Q: The target is a bacterial 2-iminobutanoate/2-iminopropanoate deaminase: MKKVLIEQEPIGHYTPGMISNGNLYISGQTSVDPATGKPAIGGIHAETFMALQKMEVVLQASGLTKEAVVMCRVYITSADLWADVNEAYAQFFGSHKPARAIIPIKELSHGCLIELEAIAELKG

The starting design is an 86-residue minibinder: MDSSLLRKLEEMKGSKVRLDEENNTVSFRSEDGELVLRYEKDSAKIYTYKDIRYIFARVDNYLIMLIVDKDGRLIEIAAALMVRRR

A model of the two together, with the target as the first chain:
Amino acid sequence: MKKVLIEQEPIGHYTPGMISNGNLYISGQTSVDPATGKPAIGGIHAETFMALQKMEVVLQASGLTKEAVVMCRVYITSADLWADVNEAYAQFFGSHKPARAIIPIKELSHGCLIELEAIAELKG
Amino acid sequence: MDSSLLRKLEEMKGSKVRLDEENNTVSFRSEDGELVLRYEKDSAKIYTYKDIRYIFARVDNYLIMLIVDKDGRLIEIAAALMVRRR
């Protein structure tokens, strides 16, 4: 079992990524800048792209690309956001289509509109 | 990125943004001058919604996002402190 770390240690009790049994488990990503505690300004598109880009940083720290993602779980604060999230998500992944769930929830920390987690496969 | 880089980027809101992927630079031109940032080779990504562009690049240990309007002007920025090699 290996920890995947980023420059700034998380405030909460979690690791940015965990490698176990050939899989990388990526902790939930939001658009929050840990230095400011604020989400990216610019609405759902800005938040989705930032969260996905932060996920890609964890992938790259593990020697992986987005094509290694096998499952992505997306949490949004309103069902009305689904179409905009799906469009941004599709731009990020391109032809790669991980298993996916997009789930409306009541609210997220820091006033975020979206949080996403993922599982990627290491092909050794 | 420290507060001085983020502060410089905030001051560049409204400037014309140019991405030079060949030289891995992004520049911000206004009446008061020009700021040029060199980003990590091949780290630039561009996403779009309507006429708005979302430009990402890694500068030092930061992931930066620039929101650019249809006229090429910087309207918003964000950053996150990212991976540093140990």
């Amino acid at each position: 079992m290996k920890k995947v770390l980023i420059e700034q240690e998380p405030i909460g009790h979690y690791t940015p990524g965990m490698i176990s049994n050939g899989n990388l488990y990526i902790s939930g990503q939001t658009s929050v800048d840990p230095a400011t505690g604020k989400p990216a300004i610019g609405g759902i598109h800005a938040e989705t792209f930032m969260a996905l880009q932060k996920m890609e940083v964890v992938l790259q720290a593990s020697g992986l690309t987005k094509e290694a993602v096998v499952m992505c779980r997306v949490y949004i604060t309103s069902a009305d956001l689904w179409a905009d999230v799906n469009e941004a998500y599709a731009q990020f992944f391109g032809s790669h289509k991980p298993a996916r769930a997009i789930i409306p929830i009541k609210e997220l920390s820091h006033g975020c509109l979206i949080e996403l987690e993922a599982i990627a496969e290491l092909k050794g | 990125m420290d507060s001085s880089l983020l502060r410089k980027l905030e001051e560049m809101k409204g400037s014309k943004v140019r991405l030079d992927e060949e030289n891995n630079t992004v520049s911000f031109r206004s009446e008061d001058g020009e700021l040029v940032l060199r980003y990590e080779k091949d780290s630039a990504k561009i996403y779009t919604y309507k006429d708005i562009r979302y430009i990402f690049a890694r500068v030092d240990n930061y992931l930066i996002m620039l929101i650019v309007d249809k006229d090429g002007r910087l309207i918003e920025i964000a950053a996150a402190l990212m991976v540093r090699r140990r």

Where do they meet?

A: Binder strands cover a helical target surface that includes F49, M50 and Q53, while the binder's tail lies beside target I6 and E7. All structures and binding effects here are computed estimates awaiting experimental confirmation.

Q: In S3Y/V83A, binder S3 has no stable contact, and V83 rests on target I6. Is predicted binding better, worse or the same?

A: Better, so this becomes the parent sequence. Y3 touches target A35 and hydrogen-bonds to the P34 backbone, while A83 only grazes I6. The added loop anchor may help, though neither edit is isolated.

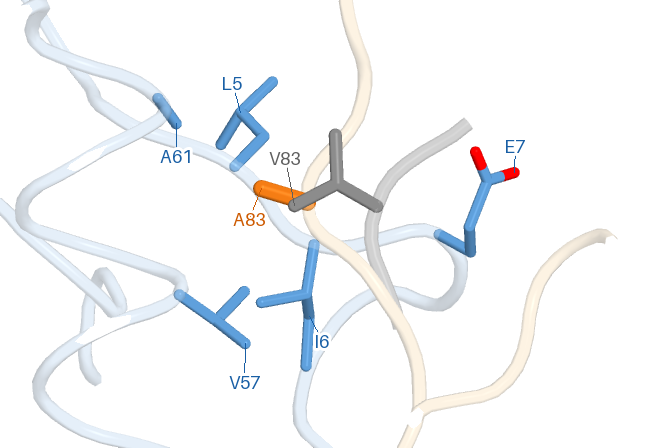
V83A, old side chain gray and new orange, with target L5, I6, E7, V57 and A61 in blue. Dashes in these pictures mark polar contacts in a single prediction; a bond that most other predictions lack is treated as absent in the text.

Q: Binder M1 grazes target Q8, and A78 touches A40. Does M1H/A78H leave predicted binding intact?

A: Yes, essentially untouched, so the parent sequence stays. H1 has no lasting partner, while H78 hydrogen-bonds to target D33 and the I41 backbone. Burying a polar ring may cost what those bonds gain.

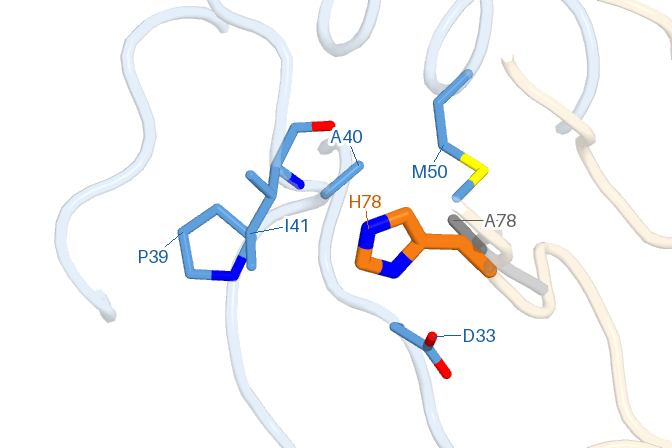
A78H with target D33, A40, I41 and M50.

Q: Binder K45 grazes target Q53, Y62 has no stable contact, A79's backbone bonds to D33, and A80 touches K54. Does K45R/Y62F/A79S/A80G enhance predicted binding?

A: Yes, and all four edits carry forward. R45 forms a salt bridge with target E56, and S79 adds a hydrogen bond to D33. F62 stays off the interface, and G80 makes only glancing contact. Arginine's reach and serine's hydroxyl plausibly suit these acidic partners.

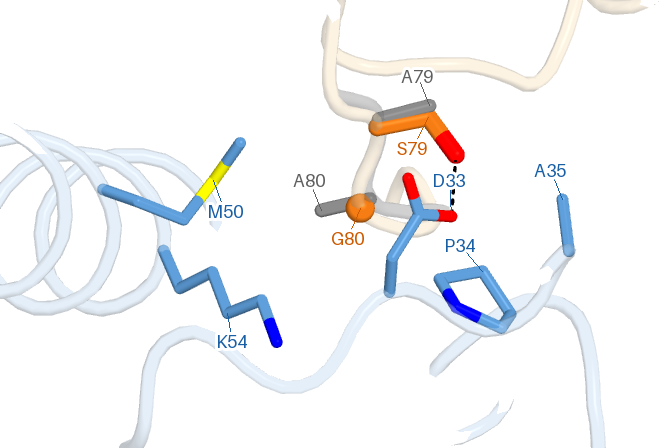
A79S/A80G with target D33, P34, M50 and K54.

Q: Binder F56 covers target F49, M50 and Q53, M65 touches A46, and A83 and R84 lie along L5 to E7. How does F56V/M65W/A83K/R84K compare?

A: Predicted binding is far worse, with no reliable placement on the target. Shrinking one central side chain while enlarging another might spoil the fit.

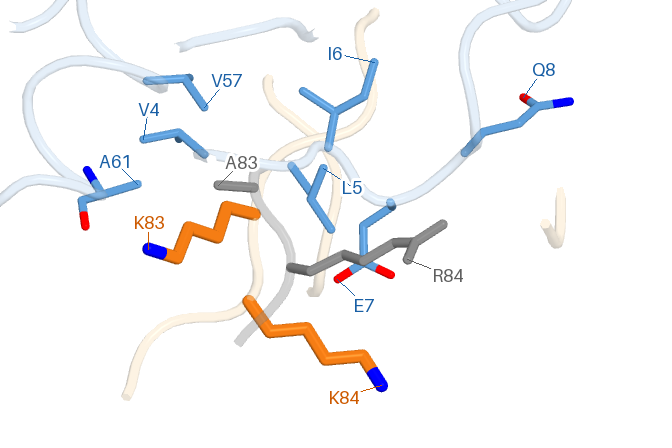
A83K/R84K overlaid on the parent pose, with target L5, I6, E7 and V57.

Q: Binder Y49 touches target H45, G80 and A83 make glancing contacts, and R86 is free. Does Y49H/G80A/A83P/R86E preserve predicted binding?

A: Yes, at about the same level, so it is not kept. H49 hydrogen-bonds to target H45 and E87, A80 meets K54, and P83 meets V57 and A61. Binder Y3 loses its bond to target P34, possibly offsetting these gains.

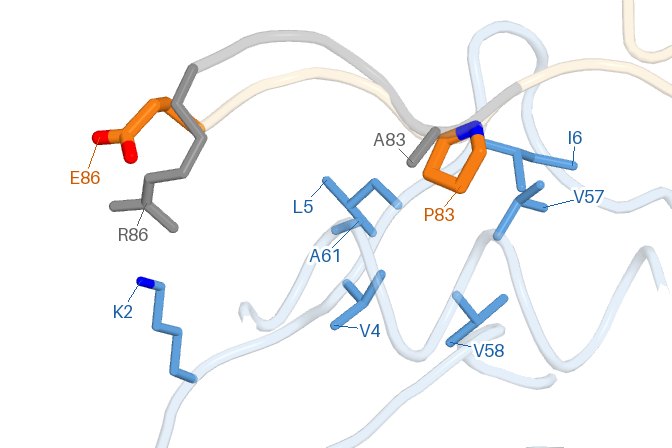
A83P/R86E with target K2, I6, V57 and A61.

Q: Binder Y47 sits against target F49, Q53, Q91 and F92, and Y54 against H45, A46 and F49. Binder R84 pairs with target L5, and R86 is free. Does Y47W/Y54S/R84V/R86W enhance predicted binding?

A: No, it greatly reduces it, and no dependable complex emerges. Tryptophan may crowd one tyrosine's site while serine leaves the other empty.

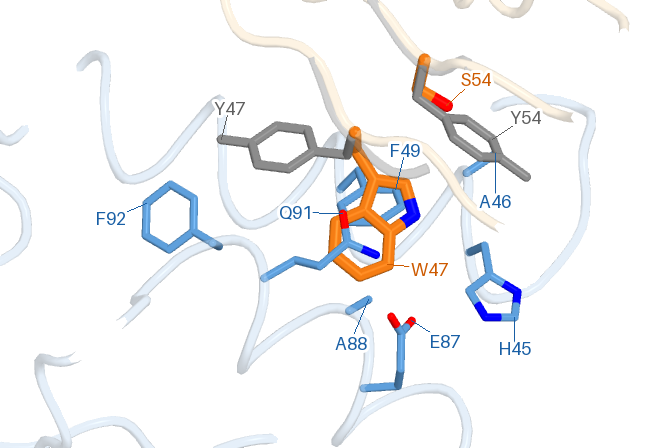
Y47W/Y54S overlaid on the parent pose, with target H45, F49, Q91 and F92.

Q: Binder T48's backbone bonds to target Q91, Y49 touches H45, N61 touches E7, and M82 contacts E7 and V57. Is T48K/Y49H/N61V/M82V predicted to be better, worse or the same?

A: About the same, so the parent sequence stands. K48 and V82 retain the backbone bonds, H49 bonds to target H45, and V61 still meets E7. Backbone bonds probably tolerate varied side chains.

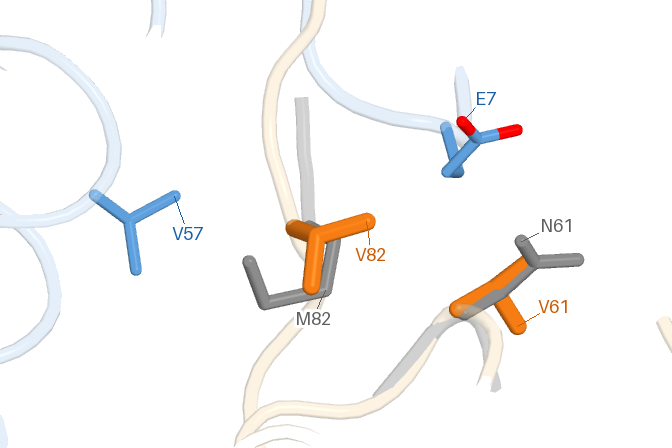
N61V/M82V with target E7 and V57.

Q: With binder Y49 on target H45 and R86 free, does Y49H/R86D leave predicted binding intact?

A: Yes, essentially unchanged, and it is set aside. H49 adds a hydrogen bond to target H45, and D86 finds no partner. Either ring seems adequate at binder position 49.

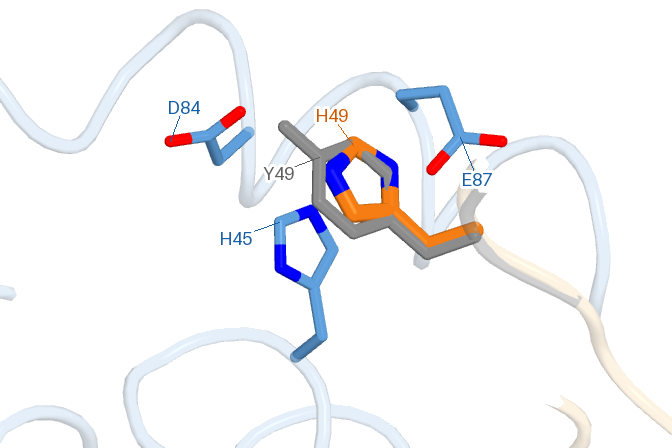
Y49H with target H45, D84 and E87.

Q: Binder R45 pairs with target E56, Y54 and M65 both touch A46, and R84 runs along L5 to E7. Does R45Q/Y54R/M65Q/R84K strengthen predicted binding?

A: No, it weakens it sharply, leaving no trustworthy arrangement. Losing a salt bridge while making nonpolar contacts polar could explain this.

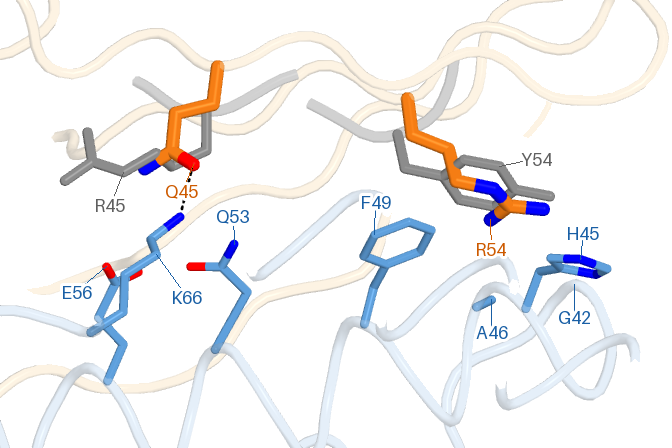
R45Q/Y54R with target H45, A46, F49, Q53 and E56.

Q: Binder Y3 touches target P34 and A35, Y47 and F56 share F49 and Q53, and N61 touches E7. How does Y3F/Y47E/F56W/N61G compare?

A: Far worse in the predictions, which cannot place this mutant reliably. A charge beside the target's aromatic rings, or excess bulk at binder position 56, may be responsible.

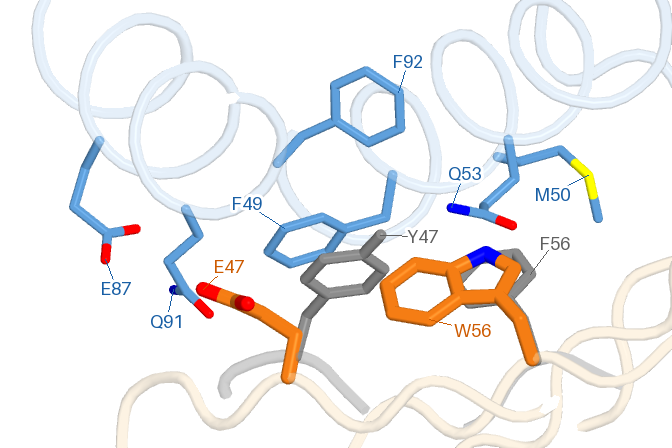
Y47E/F56W overlaid on the parent pose, with target F49, M50, Q53 and F92.

Q: Neither binder E22 nor R86 has a stable target contact. Does E22R/R86D preserve predicted binding?

A: Yes, with no real change, so it is not adopted. Both loop residues remain unengaged, which probably explains why reversing their charges matters little.

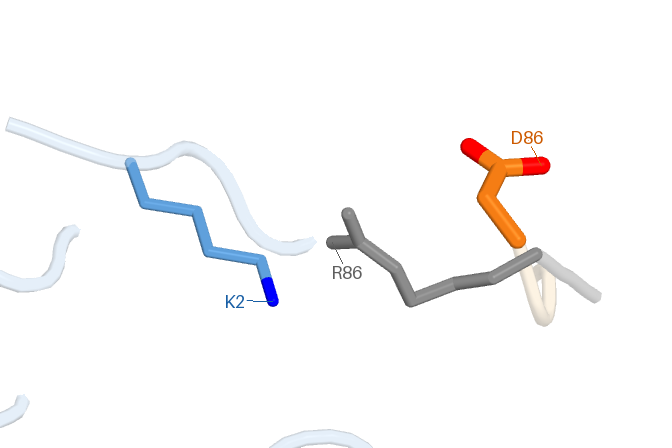
R86D with target K2.

Q: Binder F56 covers target F49, M50 and Q53, L81 touches Q8 and P34, R85 grazes E7, and R86 is free. Does F56L/L81F/R85E/R86L enhance predicted binding?

A: No, it reduces it. L56 keeps the same partners, F81 meets target I6, Q8 and K54, L86 reaches V4 and S62, and E85 is unengaged. Binder Y47, N61 and M82 each lose some packing, suggesting a poorer overall fit.

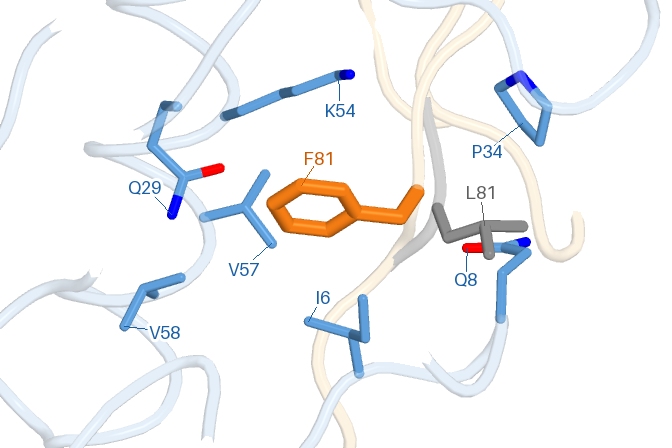
L81F with target I6, Q8, P34 and K54.

Q: Binder L63 nestles among target M50, Q53, K54 and V57, while R86 is free. Is L63Q/R86E predicted to be better, worse or the same?

A: Far worse. Q63 hydrogen-bonds to target Q53 but loses leucine's packing, and E86 finds no partner. A polar amide probably substitutes poorly on this largely nonpolar patch.

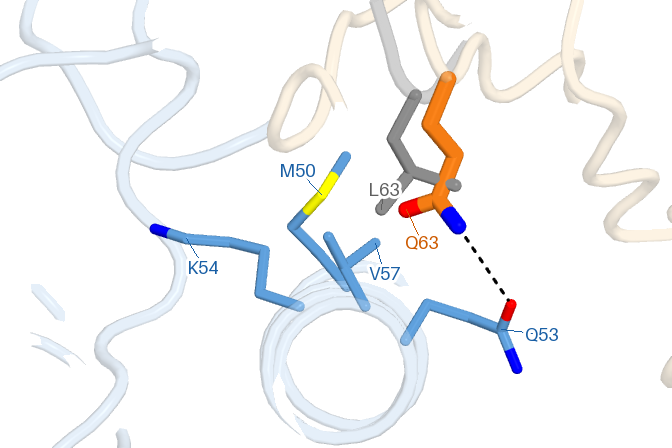
L63Q with target M50, Q53, K54 and V57.

Q: Binder M1 and R85 graze target E7, while E40 and R86 lack stable contacts. Does M1V/E40R/R85L/R86D leave predicted binding intact?

A: Yes, and improves it, giving a new parent sequence. V1 meets target Q8, L85 lies against K2, and D86 pairs backbone to backbone with K3, while R40 stays unengaged. Removing positive charges near these lysines may let the tail extend its strand pairing. R86D brings no gain in earlier mutants, so any benefit seems to depend on context.

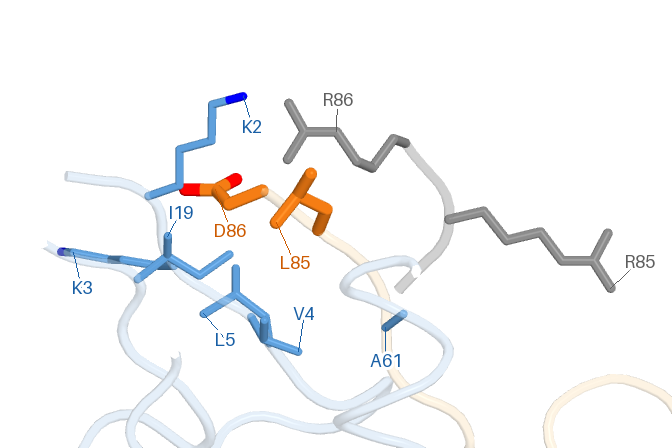
R85L/R86D with target K2, K3 and L5, the old binder overlaid on the new pose.

Q: Binder Y49 touches target H45, and R58 bonds to Q53, E56 and Q60. Does Y49F/R58K enhance predicted binding?

A: No, it is about unaltered, so the parent sequence stays. Binder F49 still meets target H45, and K58 retains E56 and Q60. The hydroxyl and the bond to Q53 appear dispensable.

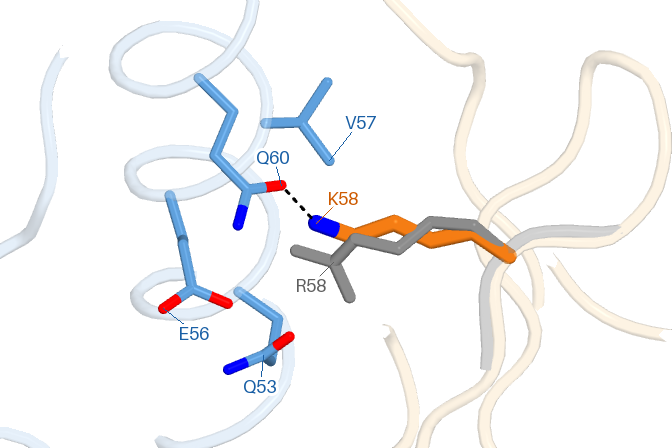
R58K with target Q53, E56, V57 and Q60.

Q: Binder F56 covers target F49, M50 and Q53, and L85 touches K2. How does F56R/L85V compare?

A: Predicted binding is far worse, with no credible docking. Placing a charge against that hydrophobic patch is a likely cause, though the edits are not separated.

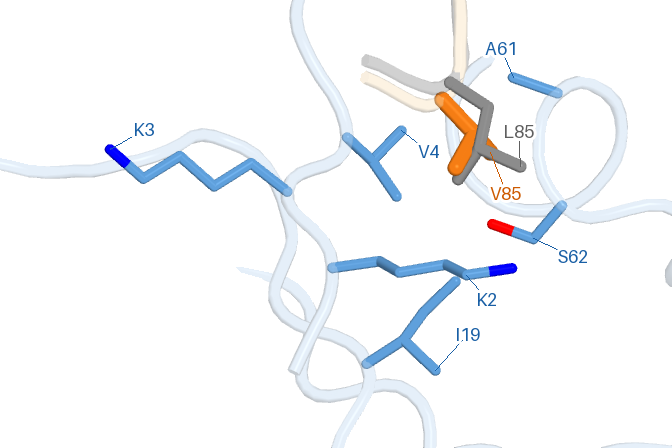
L85V with target K2, K3 and V4.

Q: Which design comes out best?

A: The one carrying M1V/S3Y/E40R/K45R/Y62F/A79S/A80G/V83A/R85L/R86D, confidently modelled and predicted to bind far better than the start: VDYSLLRKLEEMKGSKVRLDEENNTVSFRSEDGELVLRYRKDSARIYTYKDIRYIFARVDNFLIMLIVDKDGRLIEIASGLMARLD

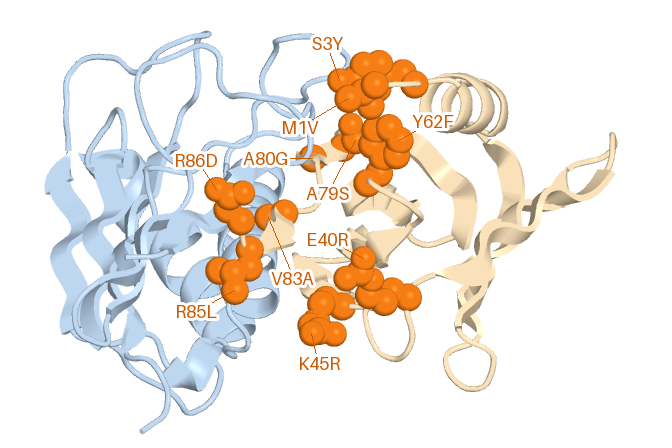
The final complex, target pale blue and binder pale orange, with side chains changed from the start as orange spheres.

Q: What does this target want from a binder?

A: The predictions favor an aromatic and hydrophobic center: binder Y47, Y54 and F56 around target F49, with binder L63 and M65 against target M50. Every mutant altering this group fares worse, although each carries several edits.

Around that center, the favored designs have positive side chains at binder positions 45 and 58 facing target E56, a serine at 79 for target D33, and a tyrosine at 3 against target P34 and A35. Their tail pairs through its backbone with target E7 and L5, and the best adds K3, ending in leucine and aspartate instead of two arginines. Binder position 49 accepts each ring tried, and 48 and 82 tolerate replacements that keep their backbone bonds.

The predictions argue against putting charged or small polar residues in the center, changing the size of its aromatics, or trading hydrophobic packing for a hydrogen bond.